Redesigning a minibinder for thioredoxin

The starting design was a 63-residue, three-helix minibinder that laid its first and third helices across the active-site face of a thioredoxin from Eubacteriales. All structures and outcomes here reflect a computer model's view of the interface, not laboratory measurements.

Target: MIEEIKNSEEFENEIKSNAIVFADFYATWCMPCKMMSGIIDEIAKEHQEVKFIKIDVDQNTELAIKYNVMSIPTMIIFKNGNTSKTFIGVTDKSEIIAEF

Starting binder: NEEEYKYLLFLRTYEDSLEFLRKNYGEEAAEEFLEAMKGFDGEMEGYREAMEKMKEFVEKVFA

In silico complex, binder last:
């Protein structure tokens, strides 16, 4: 289950509390985001060591701007509170897993 | 400002969604998307209505 982030405080708490966080910036009107969501669900089932979160850019616009999200989906891996890798657009499962 | 950010993101996502449909579902699917989005003239003033139309299209496809 991928946790929906409701605000910047929750986002920061997740980044601080987990060694590895995978963040998916998306919107409900985004067709490629829907395909990526299915791929992310598969990865999450196989990788319990990673905290998966999702951020609706309509509900969290300031957060999306802070991380310079200029297209969706944009996915960011955080390690120990720091940005580690950014993926733009639909991305293969193997490419994502390689960066954990 | 946030409204301008959302508009520009919508424009990018419109183009990306069209390319996505062509690549994965063919030209006929892309034409269905264009028909659903008719009336959007690319201007900021009308983008929220267009966004709702795109959301409806996405919901139909993934229903």
């Amino acid at each position: 289950m991928i946790e929906e982030i409701k605000n910047s405080e929750e986002f920061e708490n997740e980044i601080k509390s987990n060694a590895i966080v995978f963040a998916d910036f998306y919107a409900t009107w985004c067709m490629p985001c829907k395909m990526m969501s299915g791929i992310i669900d598969e990865i999450a089932k196989e990788h319990q060591e990673v905290k998966f979160i999702k951020i609706d850019v309509d509900q969290n616009t300031e957060l999306a701007i802070k991380y310079n999200v200029m297209s969706i989906p944009t996915m960011i891996i955080f390690k120990n509170g720091n940005t580690s890798k950014t993926f733009i657009g639909v991305t293969d499962k193997s490419e994502i897993i390689a960066e954990f | 400002n946030e409204e301008e950010y959302k508009y520009l993101l919508f424009l990018r996502t419109y183009e990306d969604s069209l390319e996505f449909l062509r690549k994965n579902y063919g030209e006929e699917a892309a034409e269905e998307f264009l028909e659903a989005m008719k009336g959007f003239d690319g201007e900021m003033e009308g983008y929220r209505e267009a966004m709702e139309k795109m959301k409806e299209f996405v919901e139909k496809v993934f229903a």

Helix 1 ran from target T61 and I65 to target M35, while helix 3 covered target W29, M31 and K34. Each round modified the best design so far, and only predicted improvements were kept. Residues belong to the binder unless marked as the target's.

Round 1 tried Y5L+F20Y+K55R. Y5 hydrogen-bonded to the backbone of target V69, F20 covered target M31, P32 and M35, and K55 touched target W29. The mutant was predicted to bind less avidly than the start. R55 kept its contact, but L5 lost the hydrogen bond and Y20 held only target M35. Either loss could be responsible.

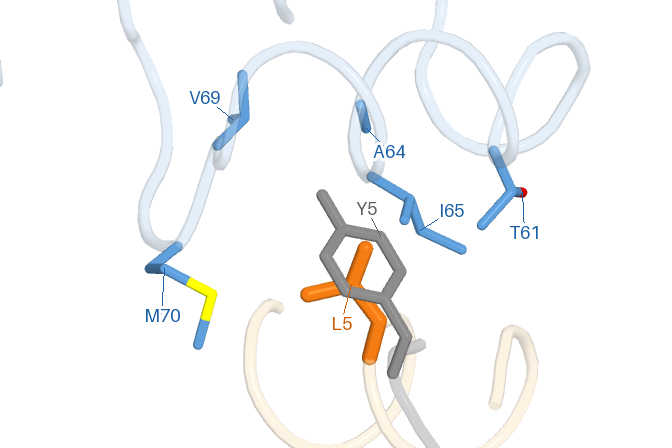
Y5L near target I65 and V69, with the old side chain gray, the new one orange and target residues blue. Dashes in these pictures mark polar contacts in a single prediction; some don't hold up in repeat predictions, and the text doesn't count them.

Round 2 made L9Y+L21V+V58W. L9 sat among target W29, V57 and M70 to I72, while L21 and V58 met target M31. Judged against the start, predicted binding was greatly diminished. Y9 gained hydrogen bonds but left target S71 and I72, V21 lost contact, and W58 gave up target W29 and K34. Lost packing probably outweighed the new bonds.

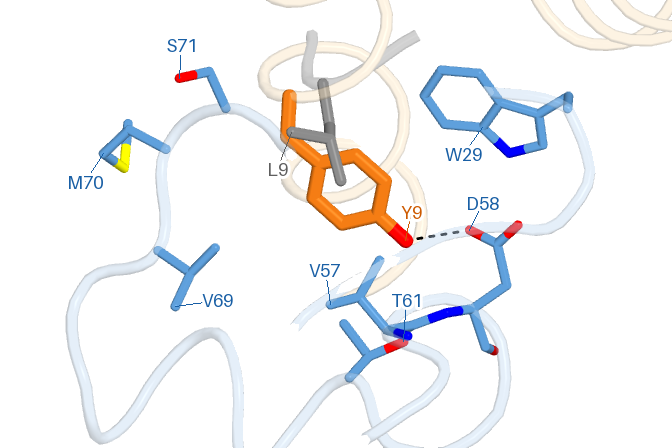
L9Y among target W29, V57, D58 and M70.

Round 3 paired D16T+K55W. D16 grazed target P32, S71 and I72, and K55 rested on target W29. The pair had essentially no effect on predicted binding. W55 also reached target T28, apparently to little benefit.

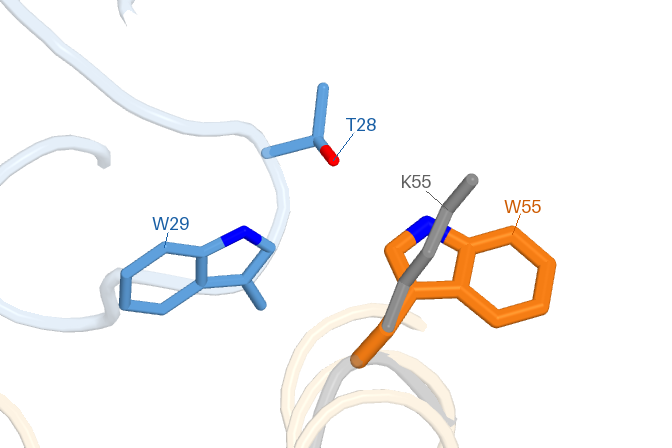
K55W beside target T28 and W29.

Round 4 tried L9Y+F10I+V61A. L9 and F10 touched target W29, and V61 skimmed target M31. The mutant was expected to bind far less avidly. It could not be placed reliably on the target, so contacts offer no explanation.

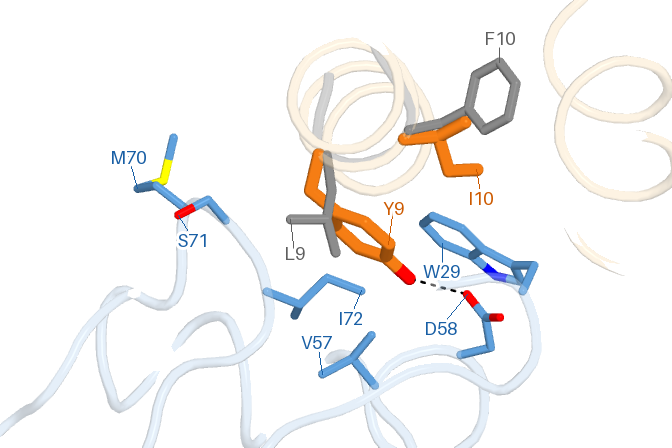
L9Y+F10I near target W29, V57 and I72.

Round 5 made L8R+M51K. L8 had no stable target contact, and M51 lay against target W29. Compared with the start, the pair improved predicted binding and was carried forward. R8 stayed off the interface, while K51 kept the tryptophan contact and added a salt bridge to target D58. Lysine likely suits this spot because its greasy stem can cover a ring while its charged tip reaches an acid.

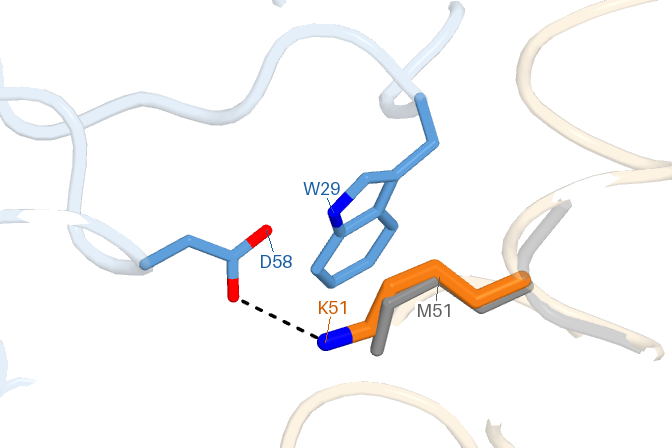
M51K beside target W29 and D58.

Round 6 added E2I+A36V to that design. E2 touched target T61 near the like-charged target E62, and A36 lay outside the interface. Predicted binding stayed about the same. I2 touched both target residues without the repulsion, suggesting that it had cost little.

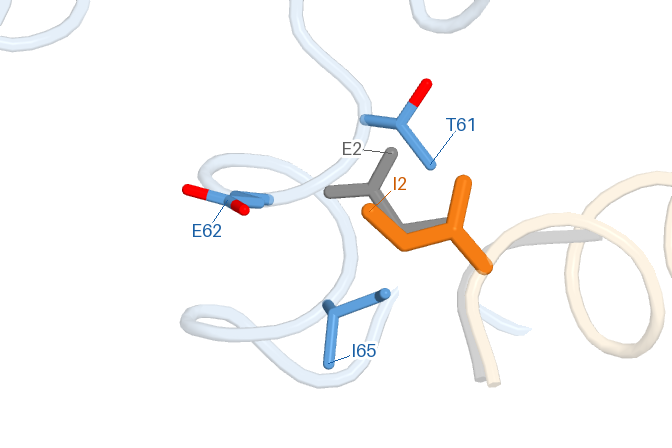
E2I near target T61, E62 and I65.

Round 7 tried Y5I+T13I. Y5 bonded to the backbone of target V69, and T13 met target W29, C30 and I72. The mutant was predicted to bind far less avidly than the best design so far. I13 added target S71, but I5 retained only target I65. Losing tyrosine's ring and hydroxyl plausibly hurt, as might extra bulk at position 13.

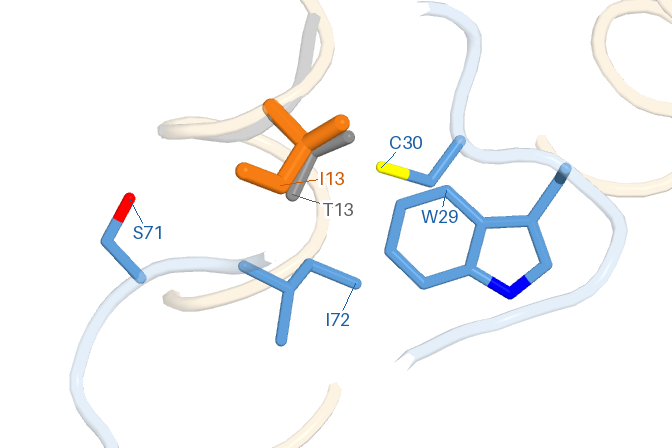
T13I among target W29, C30, S71 and I72.

Round 8 made T13D+F20Y+K51Y. T13 touched target I72, F20 covered target M31 and P32, and K51 paired with target D58. Modelled binding was sharply diminished. Those T13 and F20 contacts vanished, and the salt bridge became a hydrogen bond. An acid at position 13 may also be costly in such nonpolar surroundings.

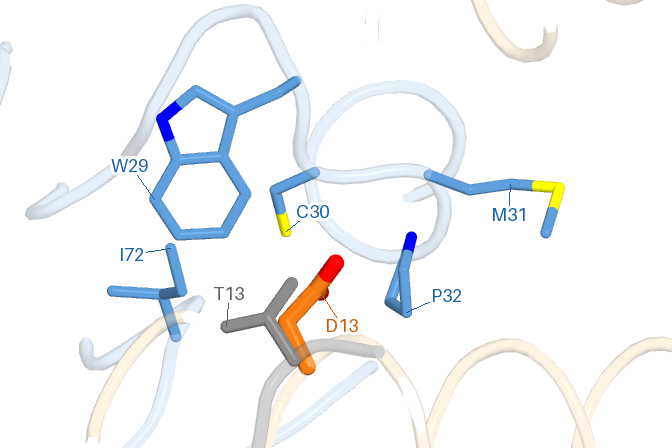
T13D near target W29, C30 and I72.

Round 9 combined L9F+F20Y+F57L. L9 contacted target V57, S71 and I72, and both phenylalanines touched target M31. These substitutions severely impaired predicted binding. F9 reached more of the target, but Y5 lost target A64 and Y20 left target M31, which L57 retained. The ring at position 9 may have crowded Y5.

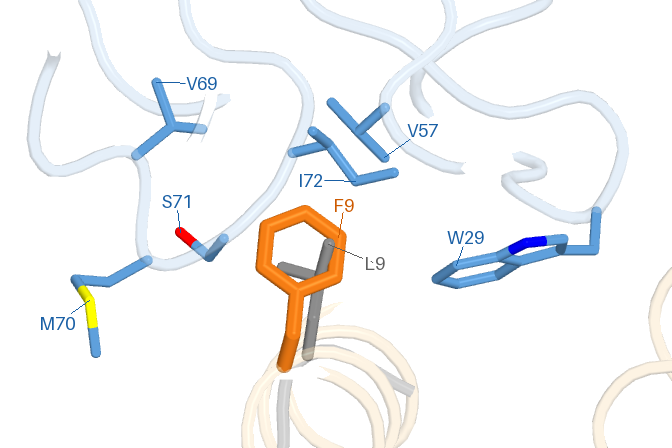
L9F among target W29, V57 and V69 to I72.

Round 10 tried S17V+K51M. S17 brushed target M31 and P32, and K51 bridged to target D58. The mutant was expected to bind less avidly. V17 made firmer contact, but the salt bridge disappeared and T13 lost target I72, supporting the idea that the lysine's charge mattered.

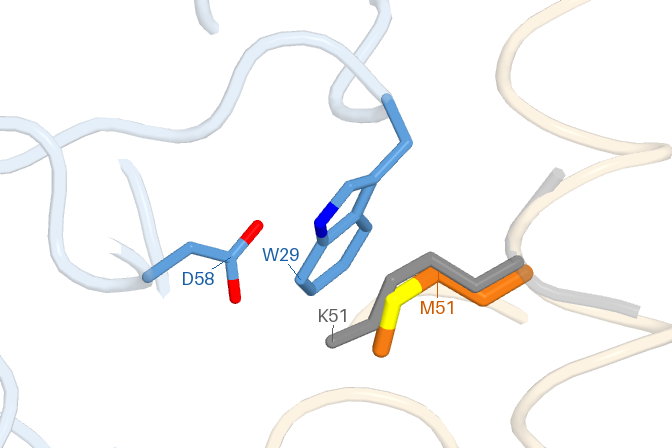
K51M beside target W29 and D58.

Round 11 made L9F+L21M+N24L. L9 lay against target V57, S71 and I72, L21 touched target M31, and N24 had no regular partner. Against the best design so far, predicted binding was much diminished. M21 kept its contact and L24 grazed target M35. F9 again spread out while Y5 lost target A64, hinting at the same crowding.

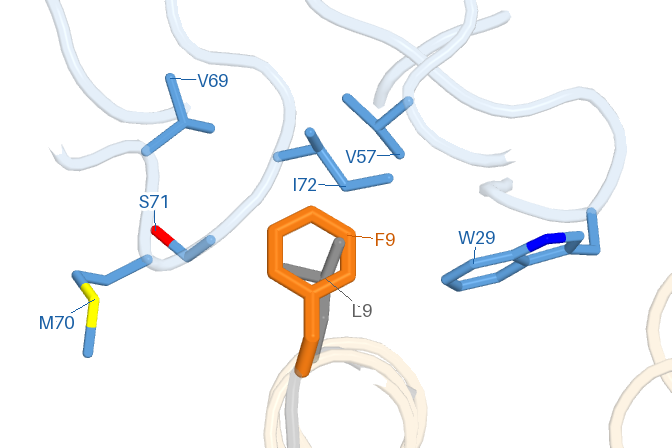
L9F with target W29, V57, M70 and I72.

Round 12 paired T13M+S17L. T13 sat against target W29, C30 and I72, with S17 just reaching target M31 and P32. The pair impaired modelled binding. M13 added target P32 and L17 made fuller contact, so the contacts alone do not explain the decline.

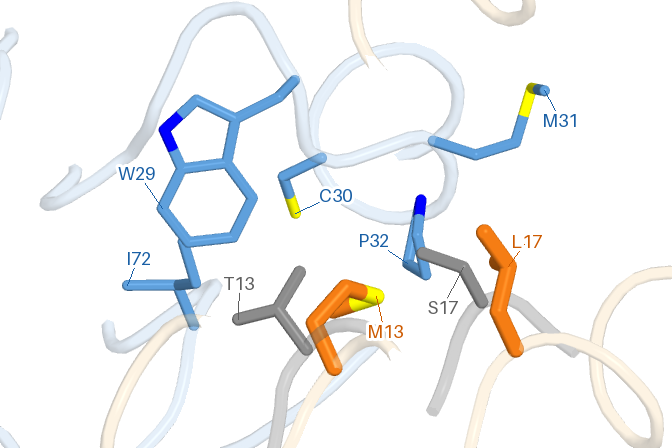
T13M+S17L near target W29 to P32 and I72.

Round 13 tried T13Q+F20Y+K51Y, replacing partners of target I72, M31 and D58, respectively. The mutant was predicted to bind far less avidly. Q13 lost target I72, and Y20 held only target M35. Y51 hydrogen-bonded to target W29 and D58, which apparently could not make up for the missing packing and salt bridge.

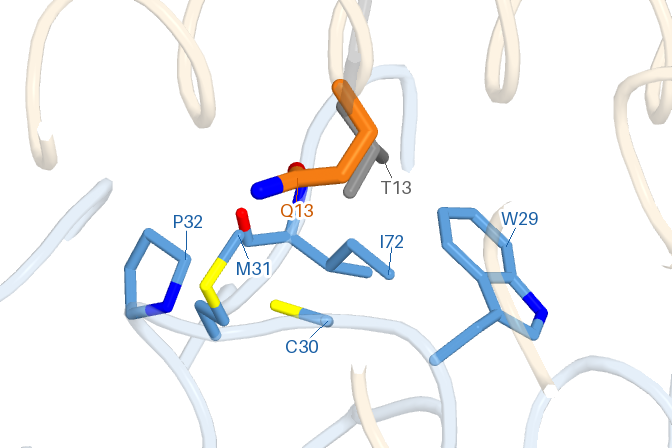
T13Q near target W29, C30 and I72.

Round 14 made T13V+V58R+F62M. T13 met target W29, C30 and I72, while V58 and F62 both touched target M31 and K34. Judged against the best design so far, the trio improved predicted binding and was carried forward. V13 kept threonine's contacts with a similarly sized, nonpolar side chain, and M62 added target M35. R58 hydrogen-bonded to the backbone of target A27, T28 and C30, despite the nearby positive charge of target K34. Those bonds are a plausible source of the gain, though no substitution was tested alone.

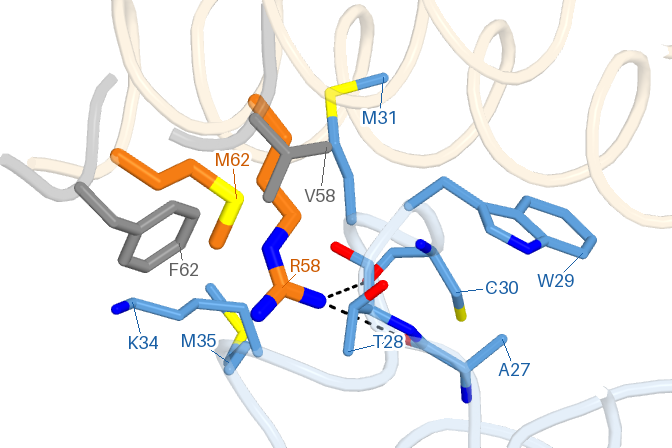
V58R+F62M along target A27 to M31, K34 and M35.

Round 15 added Y5I+F20Y+F33W to the new design. Y5 lay against target T61, A64, I65 and V69, and both phenylalanines touched target M31. The substitutions impaired predicted binding. Y20 kept its contacts this time, but W33 loosened and I5 lost target A64 and V69, backbone bond included. That again suggested a role for Y5.

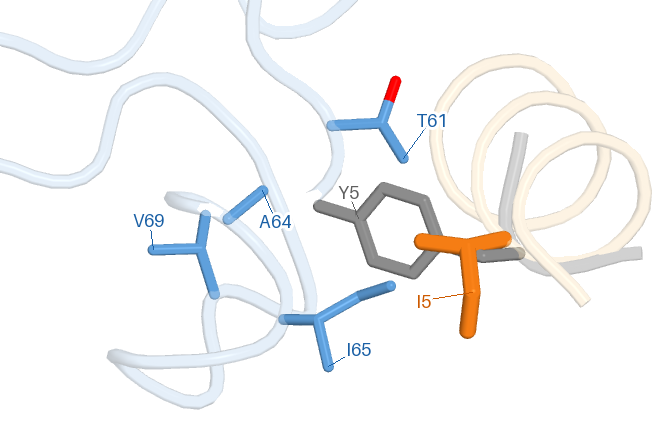
Y5I beside target T61, A64, I65 and V69.

Round 16 tried S17F+R58I. S17 skimmed target M31 and P32, and R58 bonded to the target's loop backbone. The mutant was expected to bind far less avidly. Both new residues touched only target M31, which F20 lost. Isoleucine's side chain cannot form arginine's hydrogen bonds, and F17 may have displaced F20.

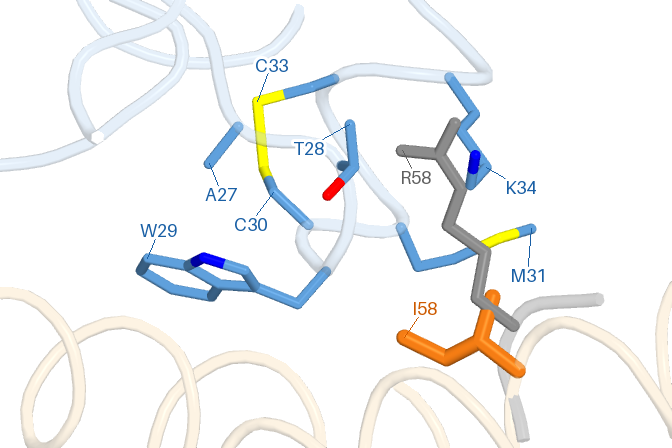
R58I near target A27 to M31 and K34.

Round 17 paired R12S+F20Y. R12 leaned on target S71, and F20 covered target M31, P32 and M35. Relative to the best design so far, predicted binding was diminished. S12 hardly reached the target, and Y20 retained only target M35. Tyrosine's hydroxyl may be unwelcome on this greasy patch.

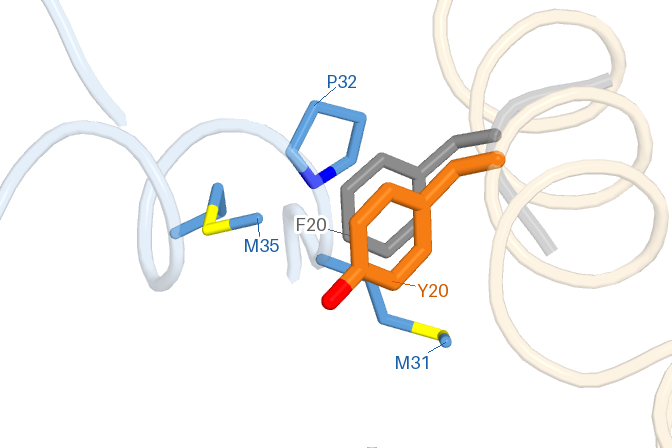
F20Y over target M31, P32 and M35.

Round 18 made L9W+F20G. L9 touched target V57, S71 and I72, and F20 covered the patch around target P32. The pair severely impaired predicted binding. G20 made no stable contact, while W9 took over the bond to target V69 and Y5's contacts with target T61 and A64. The big ring seemingly competed with its neighbor.

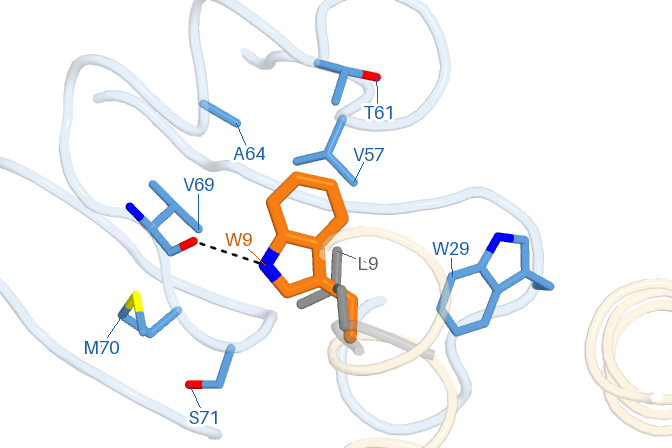
L9W among target V57, T61, A64 and V69.

Round 19 tried Y5L+V13L+F20V. Y5 bonded to target V69, V13 met target W29, C30 and I72, and F20 touched target M31, P32 and M35. The mutant was predicted to bind far less avidly. L13 added target P32, but L5 kept only target I65 and V20 lost target M31. Removing both aromatic rings probably loosened both ends of helix 1.

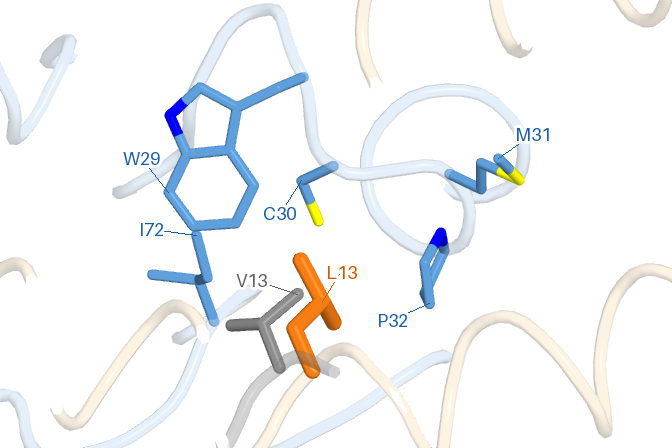
V13L near target W29, C30, P32 and I72.

The best design overall came from round 14. It carried L8R+T13V+M51K+V58R+F62M and was predicted to bind far better than the start, with a confidently modelled interface.

Final binder: NEEEYKYRLFLRVYEDSLEFLRKNYGEEAAEEFLEAMKGFDGEMEGYREAKEKMKEFREKVMA

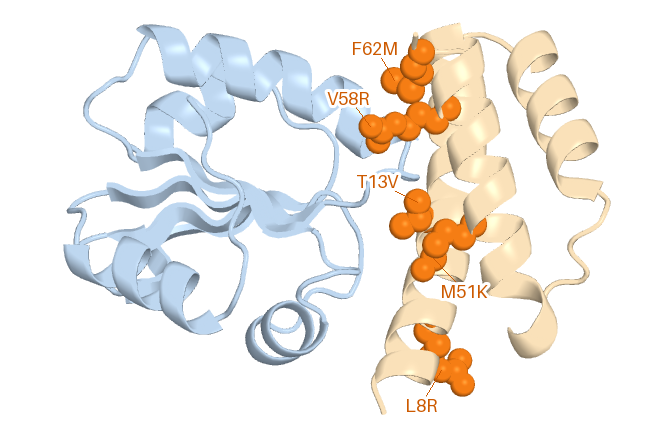
The final complex, with the target pale blue, the binder pale orange and side chains changed from the start as orange spheres.

For this target, the predictions favor a closely fitted nonpolar surface with polar links at its edges, although substitutions always came in groups, so each position's preference is an inference. On helix 1, they favor tyrosine at 5 to reach the backbone of target V69, leucine at 9 against target V57 and I72, a compact valine at 13 beside target W29 and C30, and phenylalanine at 20 over target M31, P32 and M35. On helix 3, they favor long, positive side chains that both pack and bond: lysine at 51 for target W29 and D58, and arginine at 58 for the target's loop backbone, with methionine at 62 just beyond. They argue against aliphatic residues at 5, aromatic rings at 9, larger or charged residues at 13, added bulk at 17, and tyrosine or small residues at 20.